Client: The target is a BlaI/MecI/CopY family transcriptional regulator from a Spirochaetota bacterium.

Its sequence is: MSRKLLNDLSKRERQIMNIVYRMRNASAKEIQEKIPDPPGYSTIRKLLNILENKGFLKHIKIGLKYIYSPTISRKKAMRSALRQLLETYFDNSIEDAVSALIELKSGDLSDREFNNLISHIEKTRESEEL

The starting nanobody, numbered sequentially along its chain, is: QVQLVESGGGSVQAGGSLRLSCAASGKIYDDALFGWFRQAPGKEREGVAALYPYPISPYYADSVKGRFTVSLDNAKNTVYLQMNSLKPEDTALYYCAAFEVGDEDEDGLELEEYWGQGTQVTVSA

Co-folded model of the target and the binder:
């Protein structure tokens, strides 16, 4: 229940969470430096307090600085985002989603990346056939 | 799951140096923030330094900046705190800590804290 998460965040709250997930942890100043069209520092601190009260962030204090980290793992957040993407645009079709990703990256995949993807797919199939 | 073991504490005179070590068991470096904390008698525990390994991003309290350096040896799963130009005010019990998000699917609030036992640092005038 406490995991009804990124769907209900405001635009600014979501921007902050994306920054913290990308950086793994961040101070308020680091967040202000990376957020597009940055609001003032006091506004960043208020948003961080809101996110902490909502249970999305925790901090540690080093000297006088707060260093924020997400409370939900990057892996779990990634799975939730992928599930929502599949449901919203692909009717939960993994084949359609993978096809779209391959088309999006056409020409950008190296031979190594392609071979790695094929190998991962084959290993997954073999595990399921046990 | 993760265990932290500090070593390297001791007594030195002001101006001296010590190097604290924090050995971590288990696989922790992908997602964890490491921190060094200290507590002097009668005072609150305070964060002194922290390090995120990838990309390496160190944080320091102003009171130790320029004197203390946090670093990581991936091959040994060990975080260090090099303490130079020590002052009597640095006398404290020093703790290593790790903060990571666990993989529990059921909870949603999964930030895990791991703490060492502490190692004493005493700096004589």

Consultant: Nothing here is measured; the structures and all effects on binding are a model's predictions.

Client: After F99->I in the binder's CDR3, does it bind the target more or less avidly?

Consultant: Less avidly, the prediction says. F99 rests against target I60, and with isoleucine there is no reliable bound structure to inspect. Both side chains are hydrophobic, so the ring's reach or flat shape may be what matters. The starting design remains the reference, the best so far, on which each step builds.

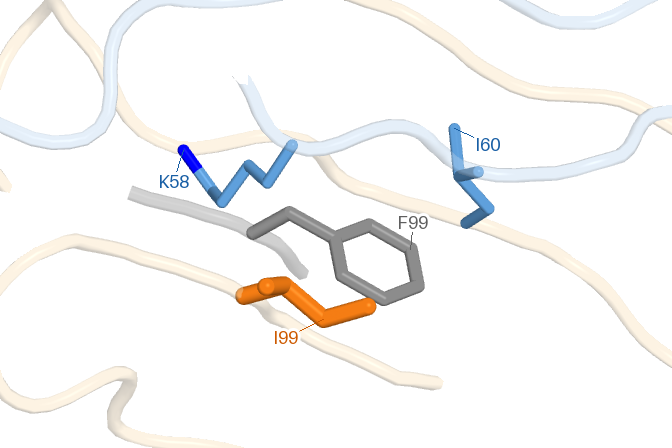
F99->I beside target K58 and I60, with the old side chain in gray, the new one in orange and target residues in blue. Here and below, any dashes link polar atoms that lie close in one sampled model; the text follows the consensus of the predictions, so the two can differ.

Client: Can you tell me how binding shifts, if at all, with E104->G?

Consultant: It isn't predicted to shift. This CDR3 glutamate only grazes target K76, and so does glycine. An acid near a lysine need not be contributing much. The reference stays.

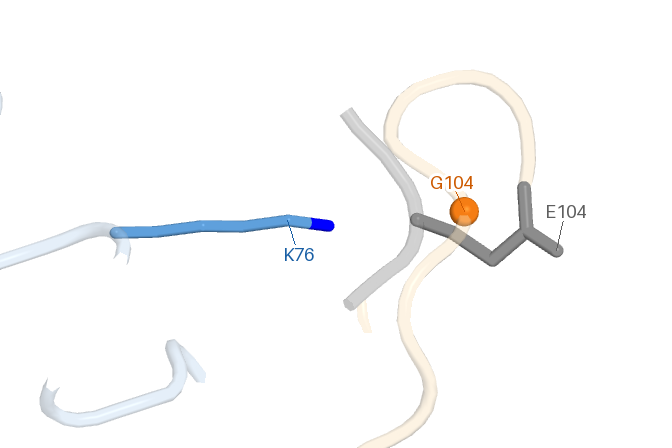
E104->G shown with target K76.

Client: Suppose someone swaps in G108->E. Is that an upgrade for binding?

Consultant: No, more of a wash in the model. Neither residue at this CDR3 position keeps hold of the target. Binder E106 picks up a backbone hydrogen bond to target K76, but without evident benefit, so the substitution is not kept.

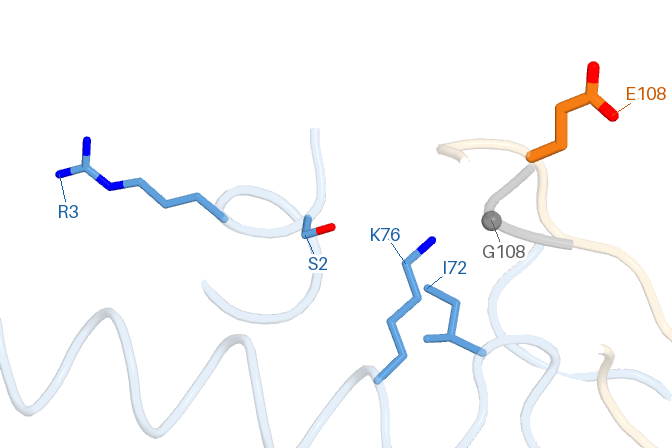
G108->E shown with target S2, R3, I72 and K76.

Client: What does Y59->D + G102->R do to affinity for the target?

Consultant: It sharply reduces predicted affinity. In CDR2, Y59 hydrogen-bonds to target E30 and lies against E30 and I67, while G102 in CDR3 merely brushes target S73. The variant cannot be placed on the target with confidence. Removing the ring and putting a negative charge near E30 could explain that, but so could a bulky arginine replacing a flexible glycine. Both substitutions are dropped.

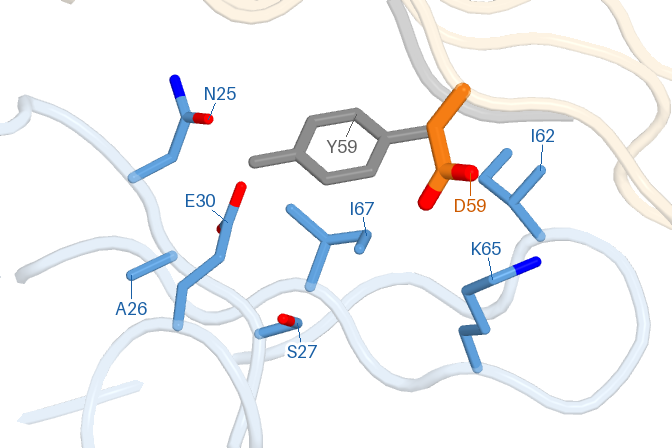
Y59->D, with the variant laid onto the reference pose, among target N25, A26, S27, E30, I62, K65 and I67.

Client: After F99->W + D107->L, is binding more or less avid?

Consultant: Less avid, going by the prediction. In the reference CDR3, F99 meets target I60 and D107 has only glancing contact with target R3. No dependable arrangement emerges for the variant, so the contacts cannot say which substitution is responsible. The reference is unchanged.

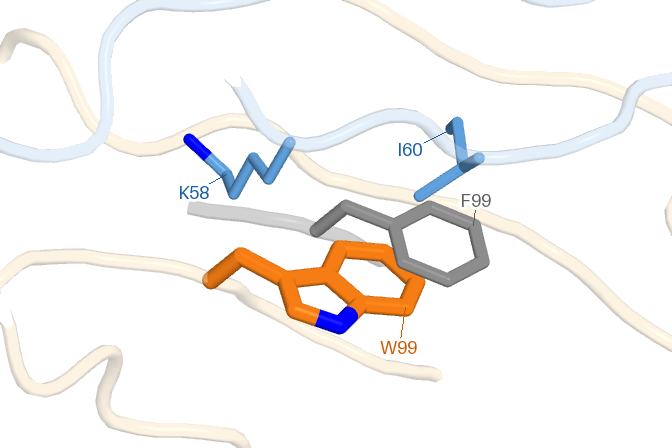
F99->W shown with target K58 and I60.

Client: How does binding shift, if at all, with E104->D + D107->Q?

Consultant: Computed binding holds about level. These CDR3 positions give up their faint contacts with target K76 and R3, respectively, and form nothing lasting instead. That suggests those contacts are dispensable. Neither substitution is carried forward.

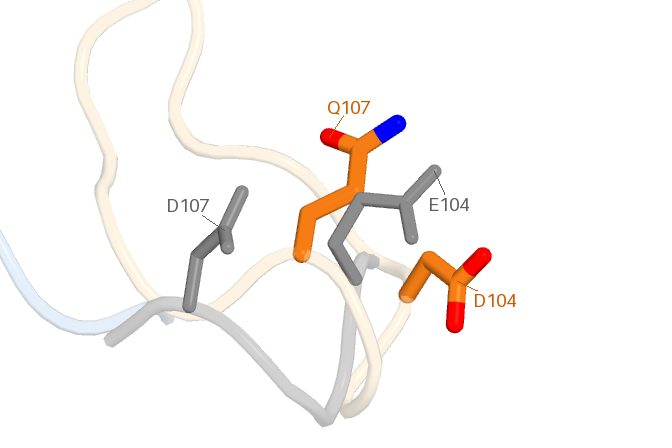
E104->D + D107->Q, with the old binder laid onto the new pose and no target residue close enough to draw.

Client: Suppose the next step swaps in S57->Y. Would that be an upgrade?

Consultant: No, a predicted wash. S57 in CDR2 hardly reaches target E30, whereas tyrosine lies against it and forms a hydrogen bond. The added contacts don't explain the flat result, though a hydrogen bond at a surface often just replaces one to water. The reference keeps serine.

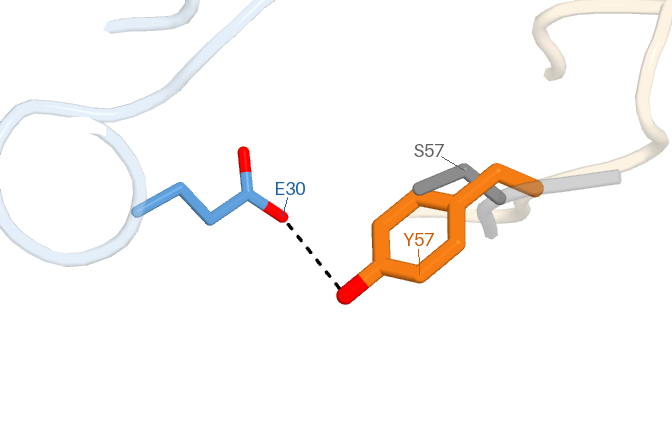
S57->Y shown with target E30.

Client: What does Y59->W do to affinity?

Consultant: It reduces it greatly, according to the model. Tyrosine offers a hydrogen bond to target E30 and packing against E30 and I67; tryptophan yields no trustworthy complex. This substitution comes alone, so it shows that even another aromatic residue can fail here. The site probably needs tyrosine's size, its hydroxyl or both, and Y59 stays.

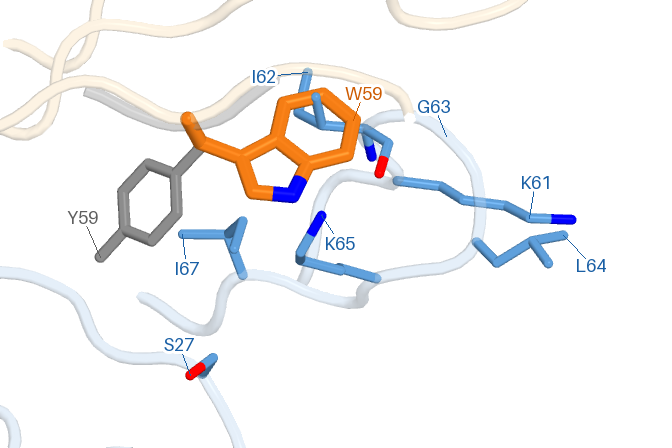
Y59->W, with the variant laid onto the reference pose, among target S27, K61, I62, G63, L64, K65 and I67.

Client: After E100->T + L111->M, does the binder hold on more or less avidly?

Consultant: More avidly, the model suggests, and this pair of CDR3 substitutions enters the reference. Position 100 has no persistent target contact before or after, and methionine leans on target K58 as leucine does, so the contacts leave the gain unexplained. Flexible methionine may fit more comfortably, or losing a charge may settle a very acidic loop, but neither can be credited alone.

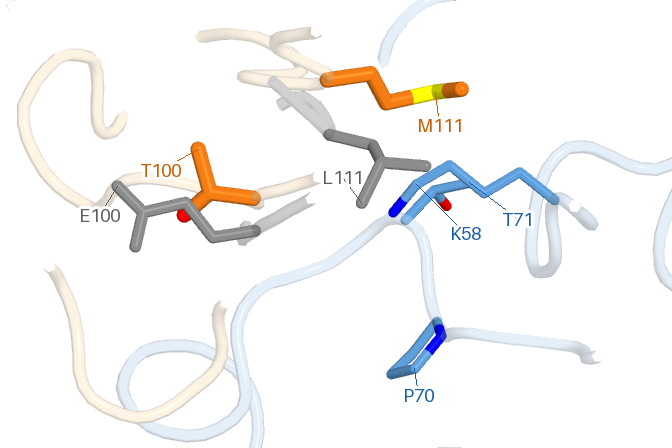
E100->T + L111->M shown with target K58, P70 and T71.

Client: Can you say how binding shifts with D103->T?

Consultant: No real shift is predicted. In the new reference, D103 of CDR3 hydrogen-bonds to target S73 and sits against K75. Threonine lets both go, while binder L109 gains contact with target I72. Either that compensates or the aspartate adds little. The reference stands.

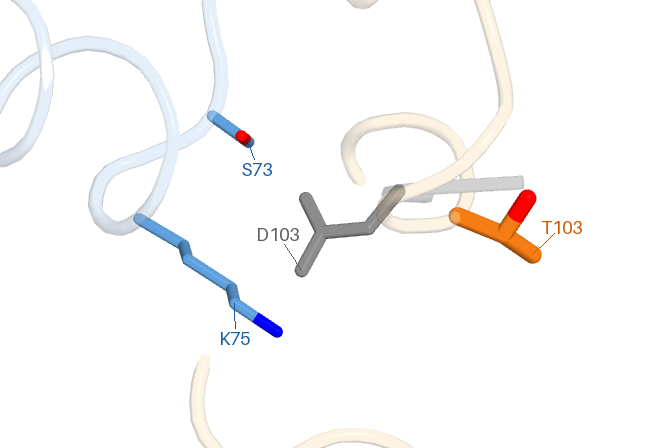
D103->T shown with target S73 and K75.

Client: Suppose someone puts in Y54->D. An upgrade?

Consultant: No, expected binding is much the same. Y54 in CDR2 only skims target R24, and aspartate forms no stable contact despite having the opposite charge to arginine. Elsewhere, binder L109 meets target I72 and binder D103 loses its hydrogen bond to target S73. The substitution is set aside.

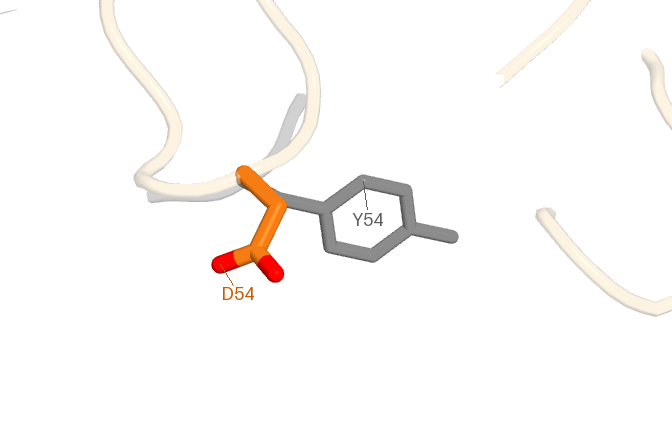
Y54->D, with no target residue near enough to be drawn.

Client: And what does E106->S do to affinity?

Consultant: It leaves predicted affinity about where it is. E106 in CDR3 has a salt bridge to target R79 and a backbone hydrogen bond to K76; serine retains just a light touch on K76. Binder D103 also loses its bond to target S73, while binder D31 gains one to the backbone of target R74. The polar contacts of this acidic stretch appear replaceable. The reference keeps E106.

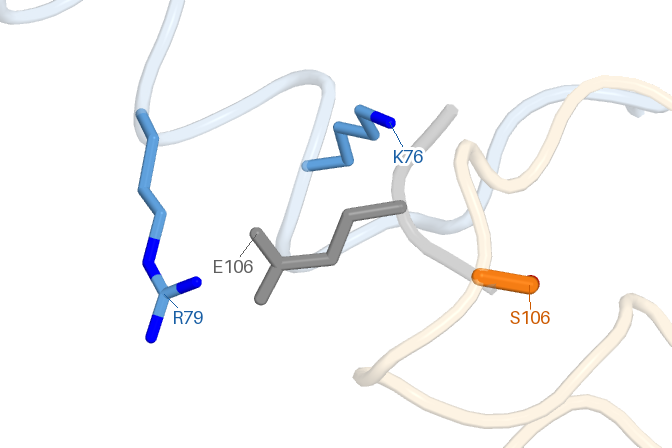
E106->S shown with target K76 and R79.

Client: After Y52->S, does the binder bind more or less avidly?

Consultant: More avidly, by prediction. Y52 in CDR2 hydrogen-bonds to target R24 and rests on R24 and N25. Serine confines itself to N25, touching it and forming a hydrogen bond. Other binder residues gain too: D30 forms a salt bridge with target R24, L33 reaches target I67, and E110 pairs with target K58. A smaller side chain that still has a hydroxyl may let the surfaces settle together. S52 joins the reference.

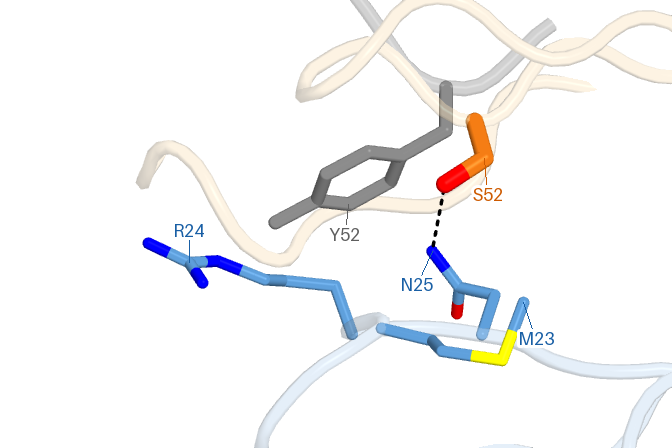
Y52->S shown with target M23, R24 and N25.

Client: How does binding shift, if at all, with S57->K?

Consultant: It shifts upward in the model. Where serine scarcely meets target E30, lysine lies along it, forms a salt bridge with it and hydrogen-bonds to the backbone of target N25. Tyrosine also reaches E30, to no advantage in an earlier reference, so the positive charge or the backbone bond may make the difference.

The interface adjusts elsewhere as well. Binder D31 engages target R74, and binder F99 moves from target I60 to K58, while binder V101 loses target S73 and binder E110 loses its salt bridge to K58. This variant becomes the reference.

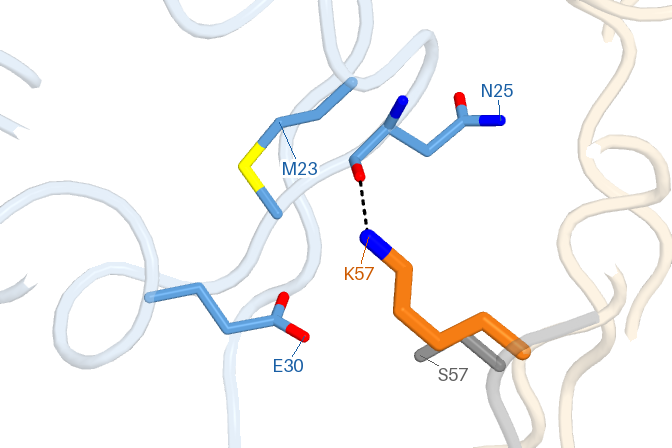
S57->K shown with target M23, N25 and E30.

Client: Suppose someone swaps in L109->P. Would binding be upgraded?

Consultant: No, that is a predicted downgrade. L109 in CDR3 now uses its backbone to hydrogen-bond with target S73, and it nestles against K76. Proline manages only a slight contact with target T71. It has no backbone amide hydrogen to donate and restricts the loop's shape, either of which could break the pairing. Binder F99 returns from target K58 to I60, binder D31 loses target R74, and new contacts from binder Y59 and V101 evidently don't compensate. L109 stays.

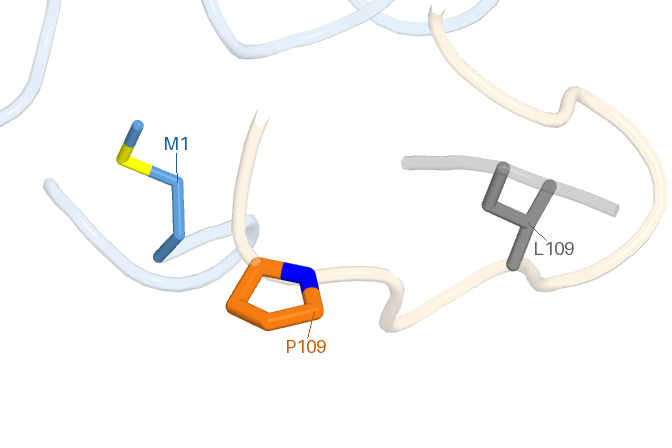
L109->P, with the old binder laid onto the new pose and target M1 drawn.

Client: What does F99->W by itself do to affinity?

Consultant: It leaves it essentially alone, as computed. F99 now lies against target K58 and S69. Tryptophan keeps K58, touches target T71 and hydrogen-bonds to the backbone of P70, so the larger ring seems tolerated without being useful. That doesn't pin the earlier loss on D107->L, because the reference has changed since. F99 is retained.

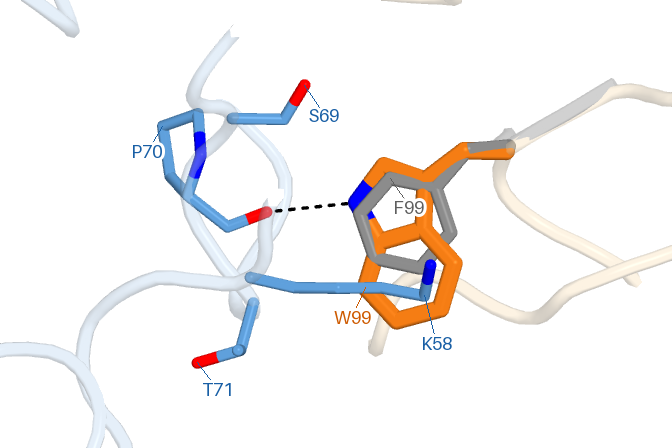
F99->W shown with target K58, S69, P70 and T71.

Client: Which design comes out best overall?

Consultant: The one carrying Y52->S + S57->K + E100->T + L111->M. It is predicted to bind far better than the start, with a confidently modelled interface.

Its sequence is: QVQLVESGGGSVQAGGSLRLSCAASGKIYDDALFGWFRQAPGKEREGVAALSPYPIKPYYADSVKGRFTVSLDNAKNTVYLQMNSLKPEDTALYYCAAFTVGDEDEDGLEMEEYWGQGTQVTVSA

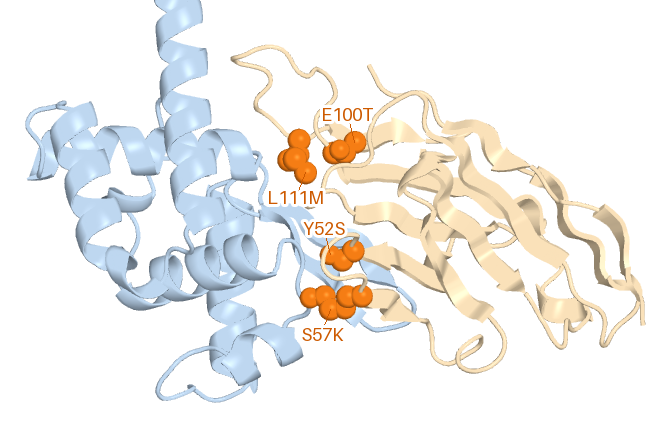
The whole final complex, with the target in pale blue, the binder in pale orange and the side chains that differ from the start as orange spheres.

Client: So what does this target want from a binder?

Consultant: Around target N25 and E30, the predictions favor a CDR2 with a small hydrogen-bonding residue at 52, a long positive one at 57 and tyrosine at 59. The target's hydrophobic I60, I62 and I67 are covered by binder L33, F37, A50 and Y59, though only the last is varied here.

In CDR3, they favor an aromatic ring at 99 and a backbone free to pair with the target, binder L109 with target S73 and binder M111 with target T71. T100 and M111 are supported only as a pair. In the final design, binder E113 also supplies a salt bridge to target K58.

They argue against replacing binder Y59, shrinking F99 to isoleucine or putting proline at 109. The substitutions tried across binder positions 103 to 108 bring no predicted gain, and an extra contact alone is no assurance of one.